# Tuning a minibinder against 8-oxo-dGTP diphosphatase

Our target was 8-oxo-dGTP diphosphatase from Parachlamydiaceae. The site was a stretch of exposed strand, flanked by loops and a helix.

The target sequence: MQQVTRFGVYGVAIRDGKILLITKKPQGCYPSMLDLPGGGIEFGETAEDTLRREFSEEVGMTFQKMHLLDNLSNCMKITHLEKPFLFHHVGQIYQVEEWEVMQHIQPEEIFSWYRLSDLNHDILTPLTRKALHLPAIASAQKC

The starting binder, 73 residues long: MVIVTLYLTKEEIEEAAELIMEFAKRRGVDDMYVMEDEDGNPMVFLRKLEKNENGKPKDVLYKIILKRREDER

This is the structural model for those sequences.
Amino acid sequence: MQQVTRFGVYGVAIRDGKILLITKKPQGCYPSMLDLPGGGIEFGETAEDTLRREFSEEVGMTFQKMHLLDNLSNCMKITHLEKPFLFHHVGQIYQVEEWEVMQHIQPEEIFSWYRLSDLNHDILTPLTRKALHLPAIASAQKC
Amino acid sequence: MVIVTLYLTKEEIEEAAELIMEFAKRRGVDDMYVMEDEDGNPMVFLRKLEKNENGKPKDVLYKIILKRREDER
């Protein structure tokens, strides 16, 4: 059985009880589900390099500060059109602060600010769902 | 996307999963992923490319979650 490992870096931006999430494309695994902005580490990148690149590309934003919340992982069997594979997803989850919209960048992803108290957890990707249980994020759901 | 959650006994989950796969084969879905959630419940994602009323392509998406009933009466 094929084994696939992905290492990614993801950013949590929270404002007024809302979290920034992208909508995944309808093609591929987890179609149209909500995910944290972020993505795979490219050759030679630090985690900061990855996150700054992905935020700029996906949501057209910069940020001044980031700090690690946790390293999360998920390993599951996924069957695609009767072809099974094992998917091992490891994500470094950072909180980002003091973000600004980059007016000269066209974001590559569809995104929005979602109220944490109203989120349907059934539409979150597995790693994002786990991230919402982290203490820093769970306390923000009370606002 | 349409999300459907069915609460089933263990035996019903196995039967439902087979029926969903058979349905997908008969209808000719364009993509299908099968996985489990963090509690071990099967999840099926189906994508069907259809045409809307104007003849333009439209993705129709389903997520089907098969959850174990706690009380099997």

The binder's second strand paired with the target's backbone at T79 and L81, while its third and fourth strands met target residues around P31 and D122. Each round applied swaps to the best design so far, which we'll call the parent. All structures and outcomes here were computed from a model of the interface, and none was measured.

## Round 1: V34L, L61K and K63R

With V34L, L61K and K63R, predicted binding suffered badly. In the parent, V34 had paired with the target's T79 backbone, L61 had rested against its P26 and P31, and K63 had hydrogen-bonded to its D122 backbone. The variant could not be placed reliably, so we had no new contacts to read, and the parent stayed.

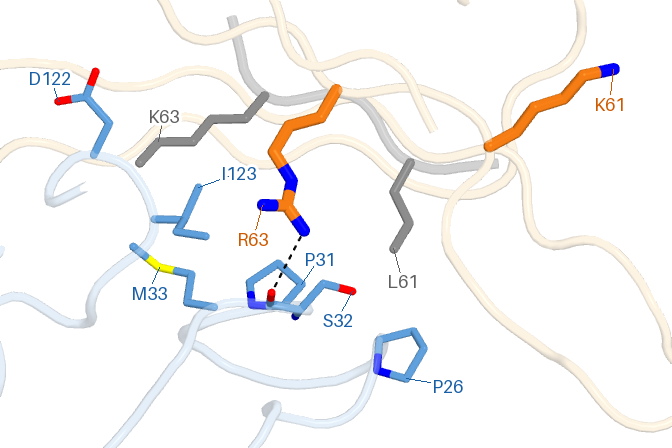
K63R and L61K near target P26, P31 and D122, with old side chains gray, new ones orange and target residues blue. In every panel, a dashed line is a polar contact in that particular model; some don't hold up in repeat predictions, and the text doesn't count them.

## Round 2: V34N, K63P and I65V

The computed outcome for V34N, K63P and I65V was a large loss. These positions had touched the target's T79 and D122, but again no trustworthy complex emerged. Asparagine and especially proline are poor strand formers, so the binder's sheet may have been disturbed. We kept the parent.

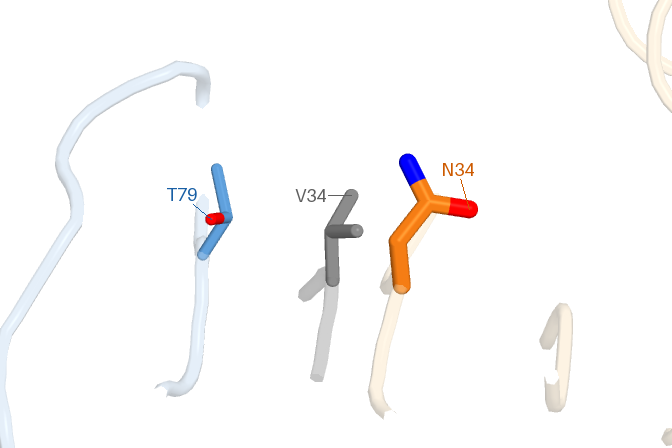
V34N beside target T79.

## Round 3: K63F

Introduced into the parent, K63F produced a predicted gain in binding. The lysine's hydrogen bond to the target's D122 backbone gave way to a ring resting against target M33. Nearby, binder Y33 and M35 shifted toward target P31. Covering a nonpolar methionine was plausibly worth more than a hydrogen bond exposed to water. This became the parent.

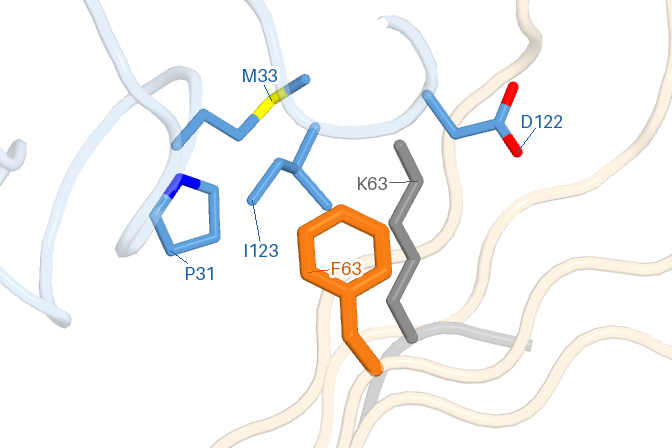
K63F among target P31, M33, D122 and I123.

## Round 4: V34F and E38D

Next came V34F and E38D, whose modelled effect was favorable. F34, on the pairing strand, kept valine's backbone bond to target T79. In the following loop, D38 reached target C75, where E38 had held no lasting contact in this parent. Binder D37 also gained a hydrogen bond to target N74 and a salt bridge to target R129. This round could not separate the swaps, and both were carried forward.

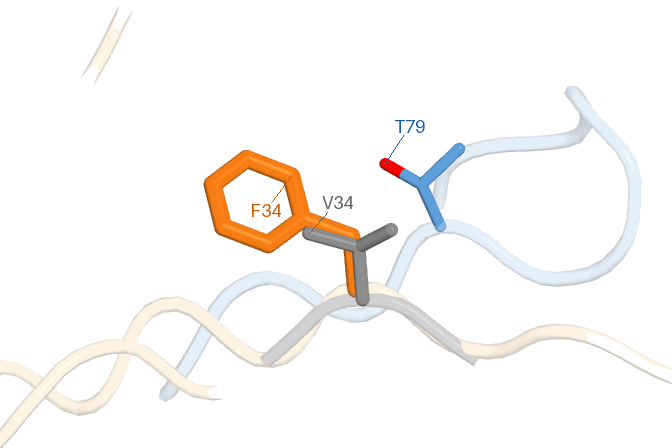
V34F beside target T79.

## Round 5: M32I

M32I was likely, by the prediction, to be highly detrimental to binding. The isoleucine kept the backbone bond to target L81 and even added contact with it. Farther along, however, binder E36 lost its pairing with target K77, and D37 let go of target N74. A branched side chain at one end of the strand may have pulled the other end out of line. We dropped it.

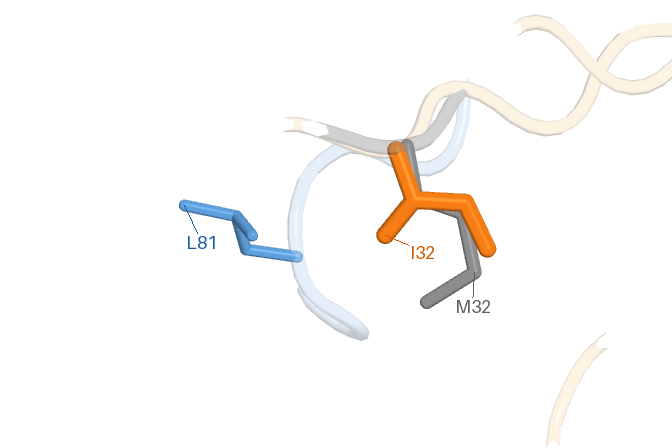
M32I beside target L81.

## Round 6: Y33Q, F34V and F45Y

Against the parent, Y33Q, F34V and F45Y came out far worse in predicted binding. Q33 kept the hydrogen bond to the target's G28 backbone but no longer lay against that residue. V34 still paired with target T79, and Y45, on the third strand, added hydrogen bonds to target P26 and S32. Binder D37 lost its links to target N74 and R129. Giving up aromatic bulk on the pairing strand was a possible cause, and the parent stayed.

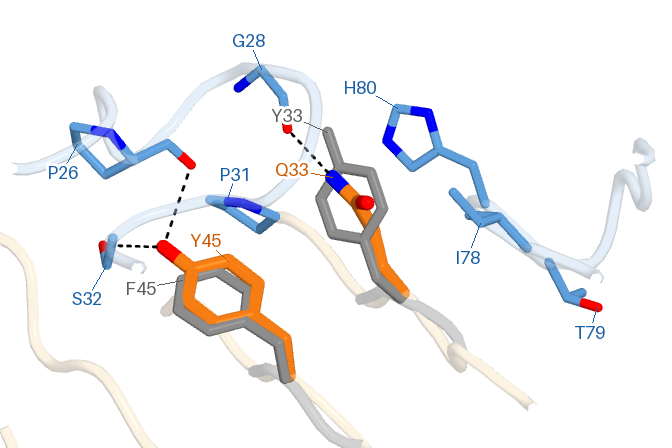
Y33Q and F45Y near target P26, G28, P31, S32 and H80.

## Round 7: A24G, D31E and D38A

As for A24G, D31E and D38A, modelled binding suffered. Binder position 24, in the first helix, stayed clear of the target. E31 kept the hydrogen bond to target H80 and also reached Q27, while A38 left target C75 and only grazed R129. Binder E36 came unpaired from target K77, and D37 sat near the like-charged target D122, which together may have outweighed the additions. Nothing was kept.

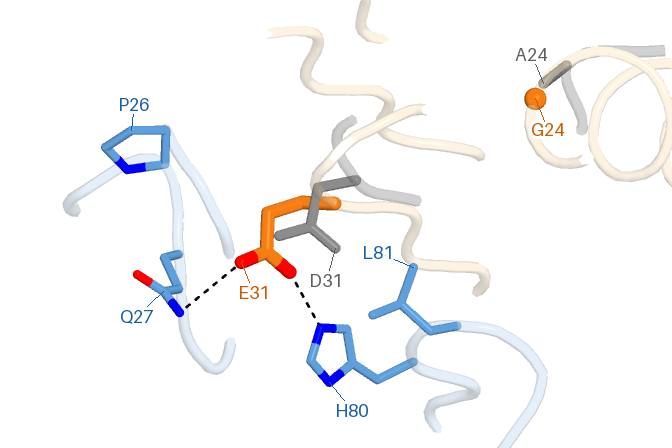
D31E and A24G near target P26, Q27, H80 and L81.

## Round 8: E36N, D38E and F63L

For E36N, D38E and F63L, the predicted result was a heavy loss. N36 lacked the glutamate's backbone pairing with target K77, and E38 moved from target C75 to K130. Where F63 had covered target S32, M33 and I123, leucine only brushed I123. Both the strand pairing and the nonpolar patch had thinned, so either could have been responsible. We stayed with the parent.

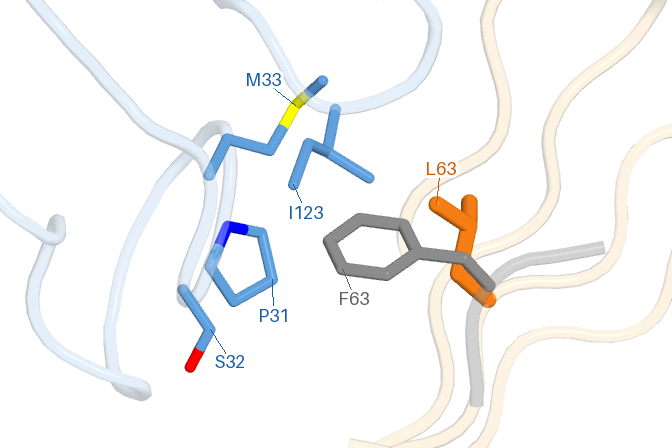
F63L among target P31, S32, M33 and I123.

## Round 9: D38A and L61I

Placed in the parent, D38A and L61I produced a large drop in computed binding. A38 traded target C75 for R129, and I61 kept only a faint touch on target S32, losing P26. As in round 7, binder E36 lost target K77 and D37 approached target D122. That repeat suggested alanine had rearranged the loop, although it was never tested alone. Both swaps were discarded.

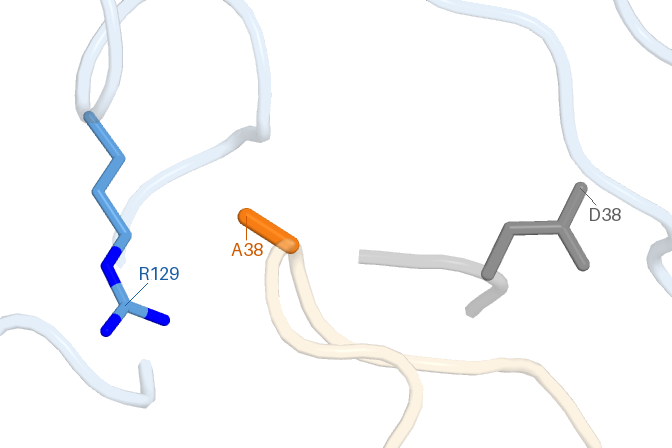
D38A near target R129, with the old binder laid onto the new pose.

## Round 10: M35F, D38S and F45Y

Then we had M35F, D38S and F45Y, with a favorable predicted effect. F35 kept methionine's contacts with target P31, M76 and I78 and extended to M33. Y45 gave up target P26 but hydrogen-bonded to S32. S38 made no lasting contact, yet binder E36 gained a salt bridge to target K77. A ring filling the nonpolar patch was an appealing explanation, though no swap was isolated. All three entered the parent.

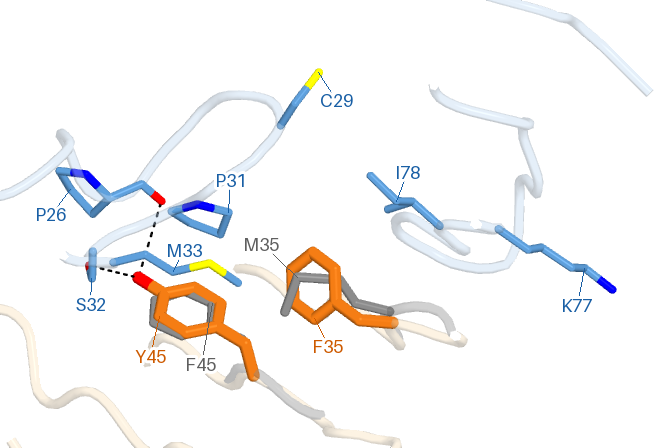
M35F and F45Y among target P31, S32, M33 and I78.

## Round 11: Y33W and I65V

Y33W with I65V was expected to be roughly neutral for binding. Tryptophan spread onto target C29, I78 and F85 and hydrogen-bonded to H80 instead of G28. V65, like isoleucine, touched target D122. Meanwhile, binder F35 slid from target P31 to Y30, and D37 lost target N74, so gains and losses may have cancelled. The parent stood.

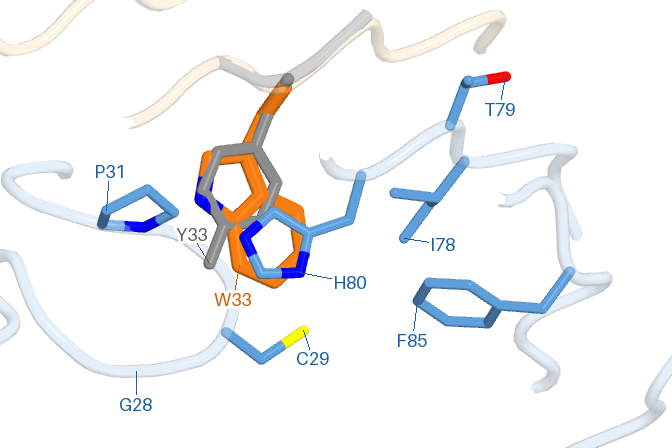
Y33W among target G28, C29, P31, I78, H80 and F85.

## Round 12: F34V

Compared with the parent, F34V scored worse for predicted binding. The backbone bond to target T79 survived, and binder Y33 even gained a hydrogen bond to target H80. The contacts did not explain the loss; perhaps the ring had steadied the binder's own fold. This did suggest that V34F had helped in round 4, and F34 stayed.

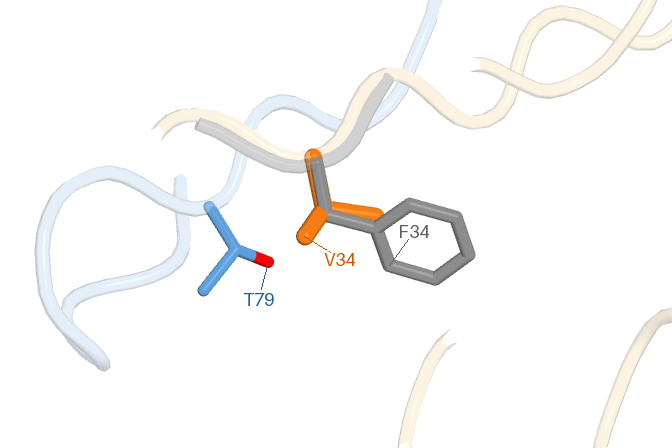
F34V beside target T79.

## Round 13: I3V

With I3V, computed binding was essentially unaffected. Both side chains, on the binder's first strand, rested against target I123, so the extra carbon apparently mattered little. We retained isoleucine.

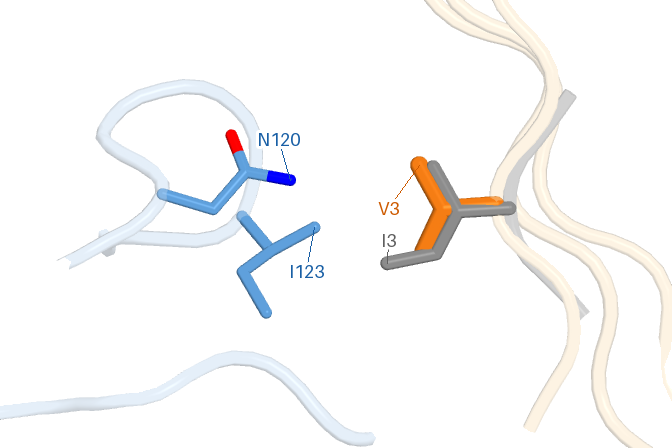
I3V near target N120 and I123.

## Round 14: Y33W and F34V

The modelled outcome for Y33W and F34V was a loss. W33 again spread onto target C29, I78 and F85, and V34 still paired with target T79. Binder F35 lost target M33, and D37 lost target N74. Given round 12, the valine was the likelier cause, and we kept neither.

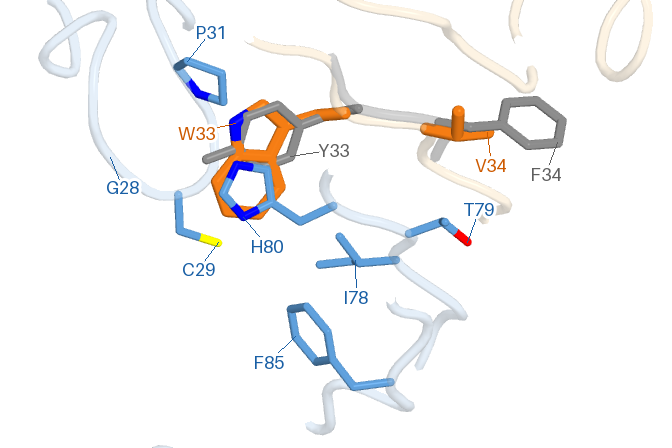
Y33W and F34V near target C29, I78, T79, H80 and F85.

## Round 15: Y33W and K56E

Added to the parent, Y33W and K56E produced no net change in predicted binding. Binder position 56, on the fourth strand, had no stable target contact with either charge. W33 covered more target surface and hydrogen-bonded to H80, but binder F35 left target P31 and M33 for Y30. The parent was unchanged.

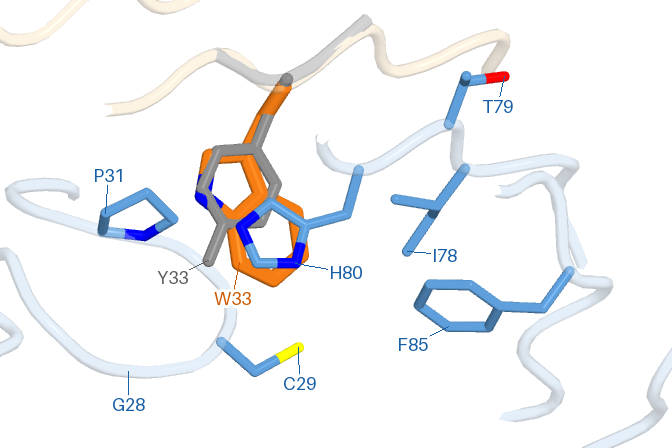
Y33W near target C29, P31, I78, H80 and F85.

## Round 16: D31R and F35R

For D31R and F35R, the computed effect was strongly unfavorable, and no dependable complex formed in the model. D31 had hydrogen-bonded to target H80, and F35 had sat among target P31, M33, M76 and I78. Burying a charge in that greasy patch would probably be costly, though the charge reversal at binder position 31 could also have contributed. We set both aside.

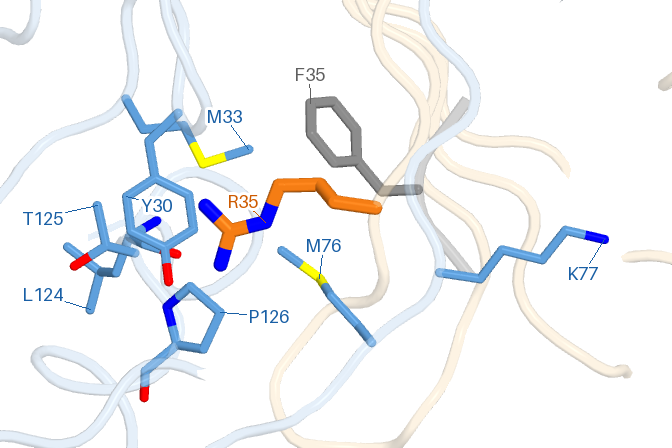
F35R near target Y30, M33, M76 and K77, with the variant laid onto the earlier design's pose.

## Round 17: Y33W

On its own, Y33W was predicted to be about neutral for binding. The larger ring again added target C29, I78 and F85, while binder F35 lost target P31 and D37 lost target N74. Tryptophan seemed to gain its surface at its neighbors' expense, and tyrosine stayed.

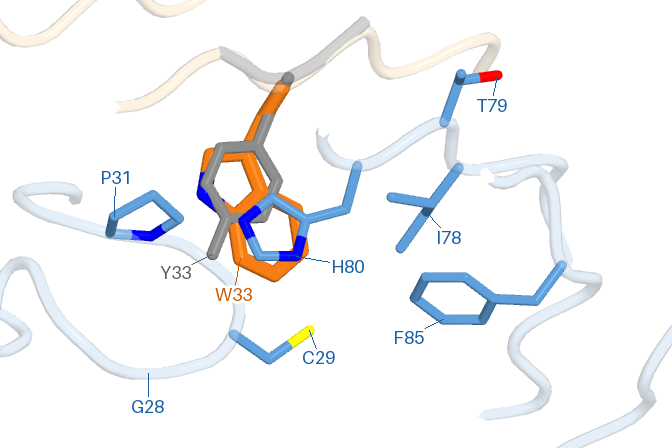
Y33W among target G28, C29, P31, I78, H80 and F85.

## What this target wants

The best design came from round 10. It carried V34F, M35F, E38S, F45Y and K63F, and its confidently modelled interface was predicted to bind far better than the start.

Its sequence: MVIVTLYLTKEEIEEAAELIMEFAKRRGVDDMYFFEDSDGNPMVYLRKLEKNENGKPKDVLYFIILKRREDER

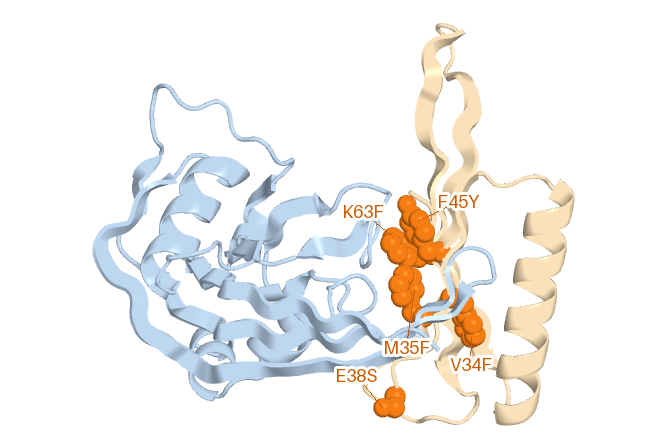
The final complex, with the target pale blue, the binder pale orange and side chains that differ from the start as orange spheres.

The predictions favored an intact strand pairing, with binder M32, F34 and E36 meeting the backbone of target L81, T79 and K77. Around it, they favored aromatic side chains on the binder: tyrosine or tryptophan at 33, phenylalanine at 34, phenylalanine at 35 and 63 over the nonpolar surface around target M33, and tyrosine at 45 beside target S32. At the rim, binder D31 met target H80, and the acidic E36, D37 and D39 matched target K77, R129 and K130. Binder positions 3 and 65 tolerated valine.

The clearest things to avoid in the binder were isoleucine at 32 and valine at 34. Arginine at 35, alanine at 38 and replacements for F63 also looked unfavorable, though only in combination with other swaps. Above all, the predictions favored new contacts that left the neighboring ones in place.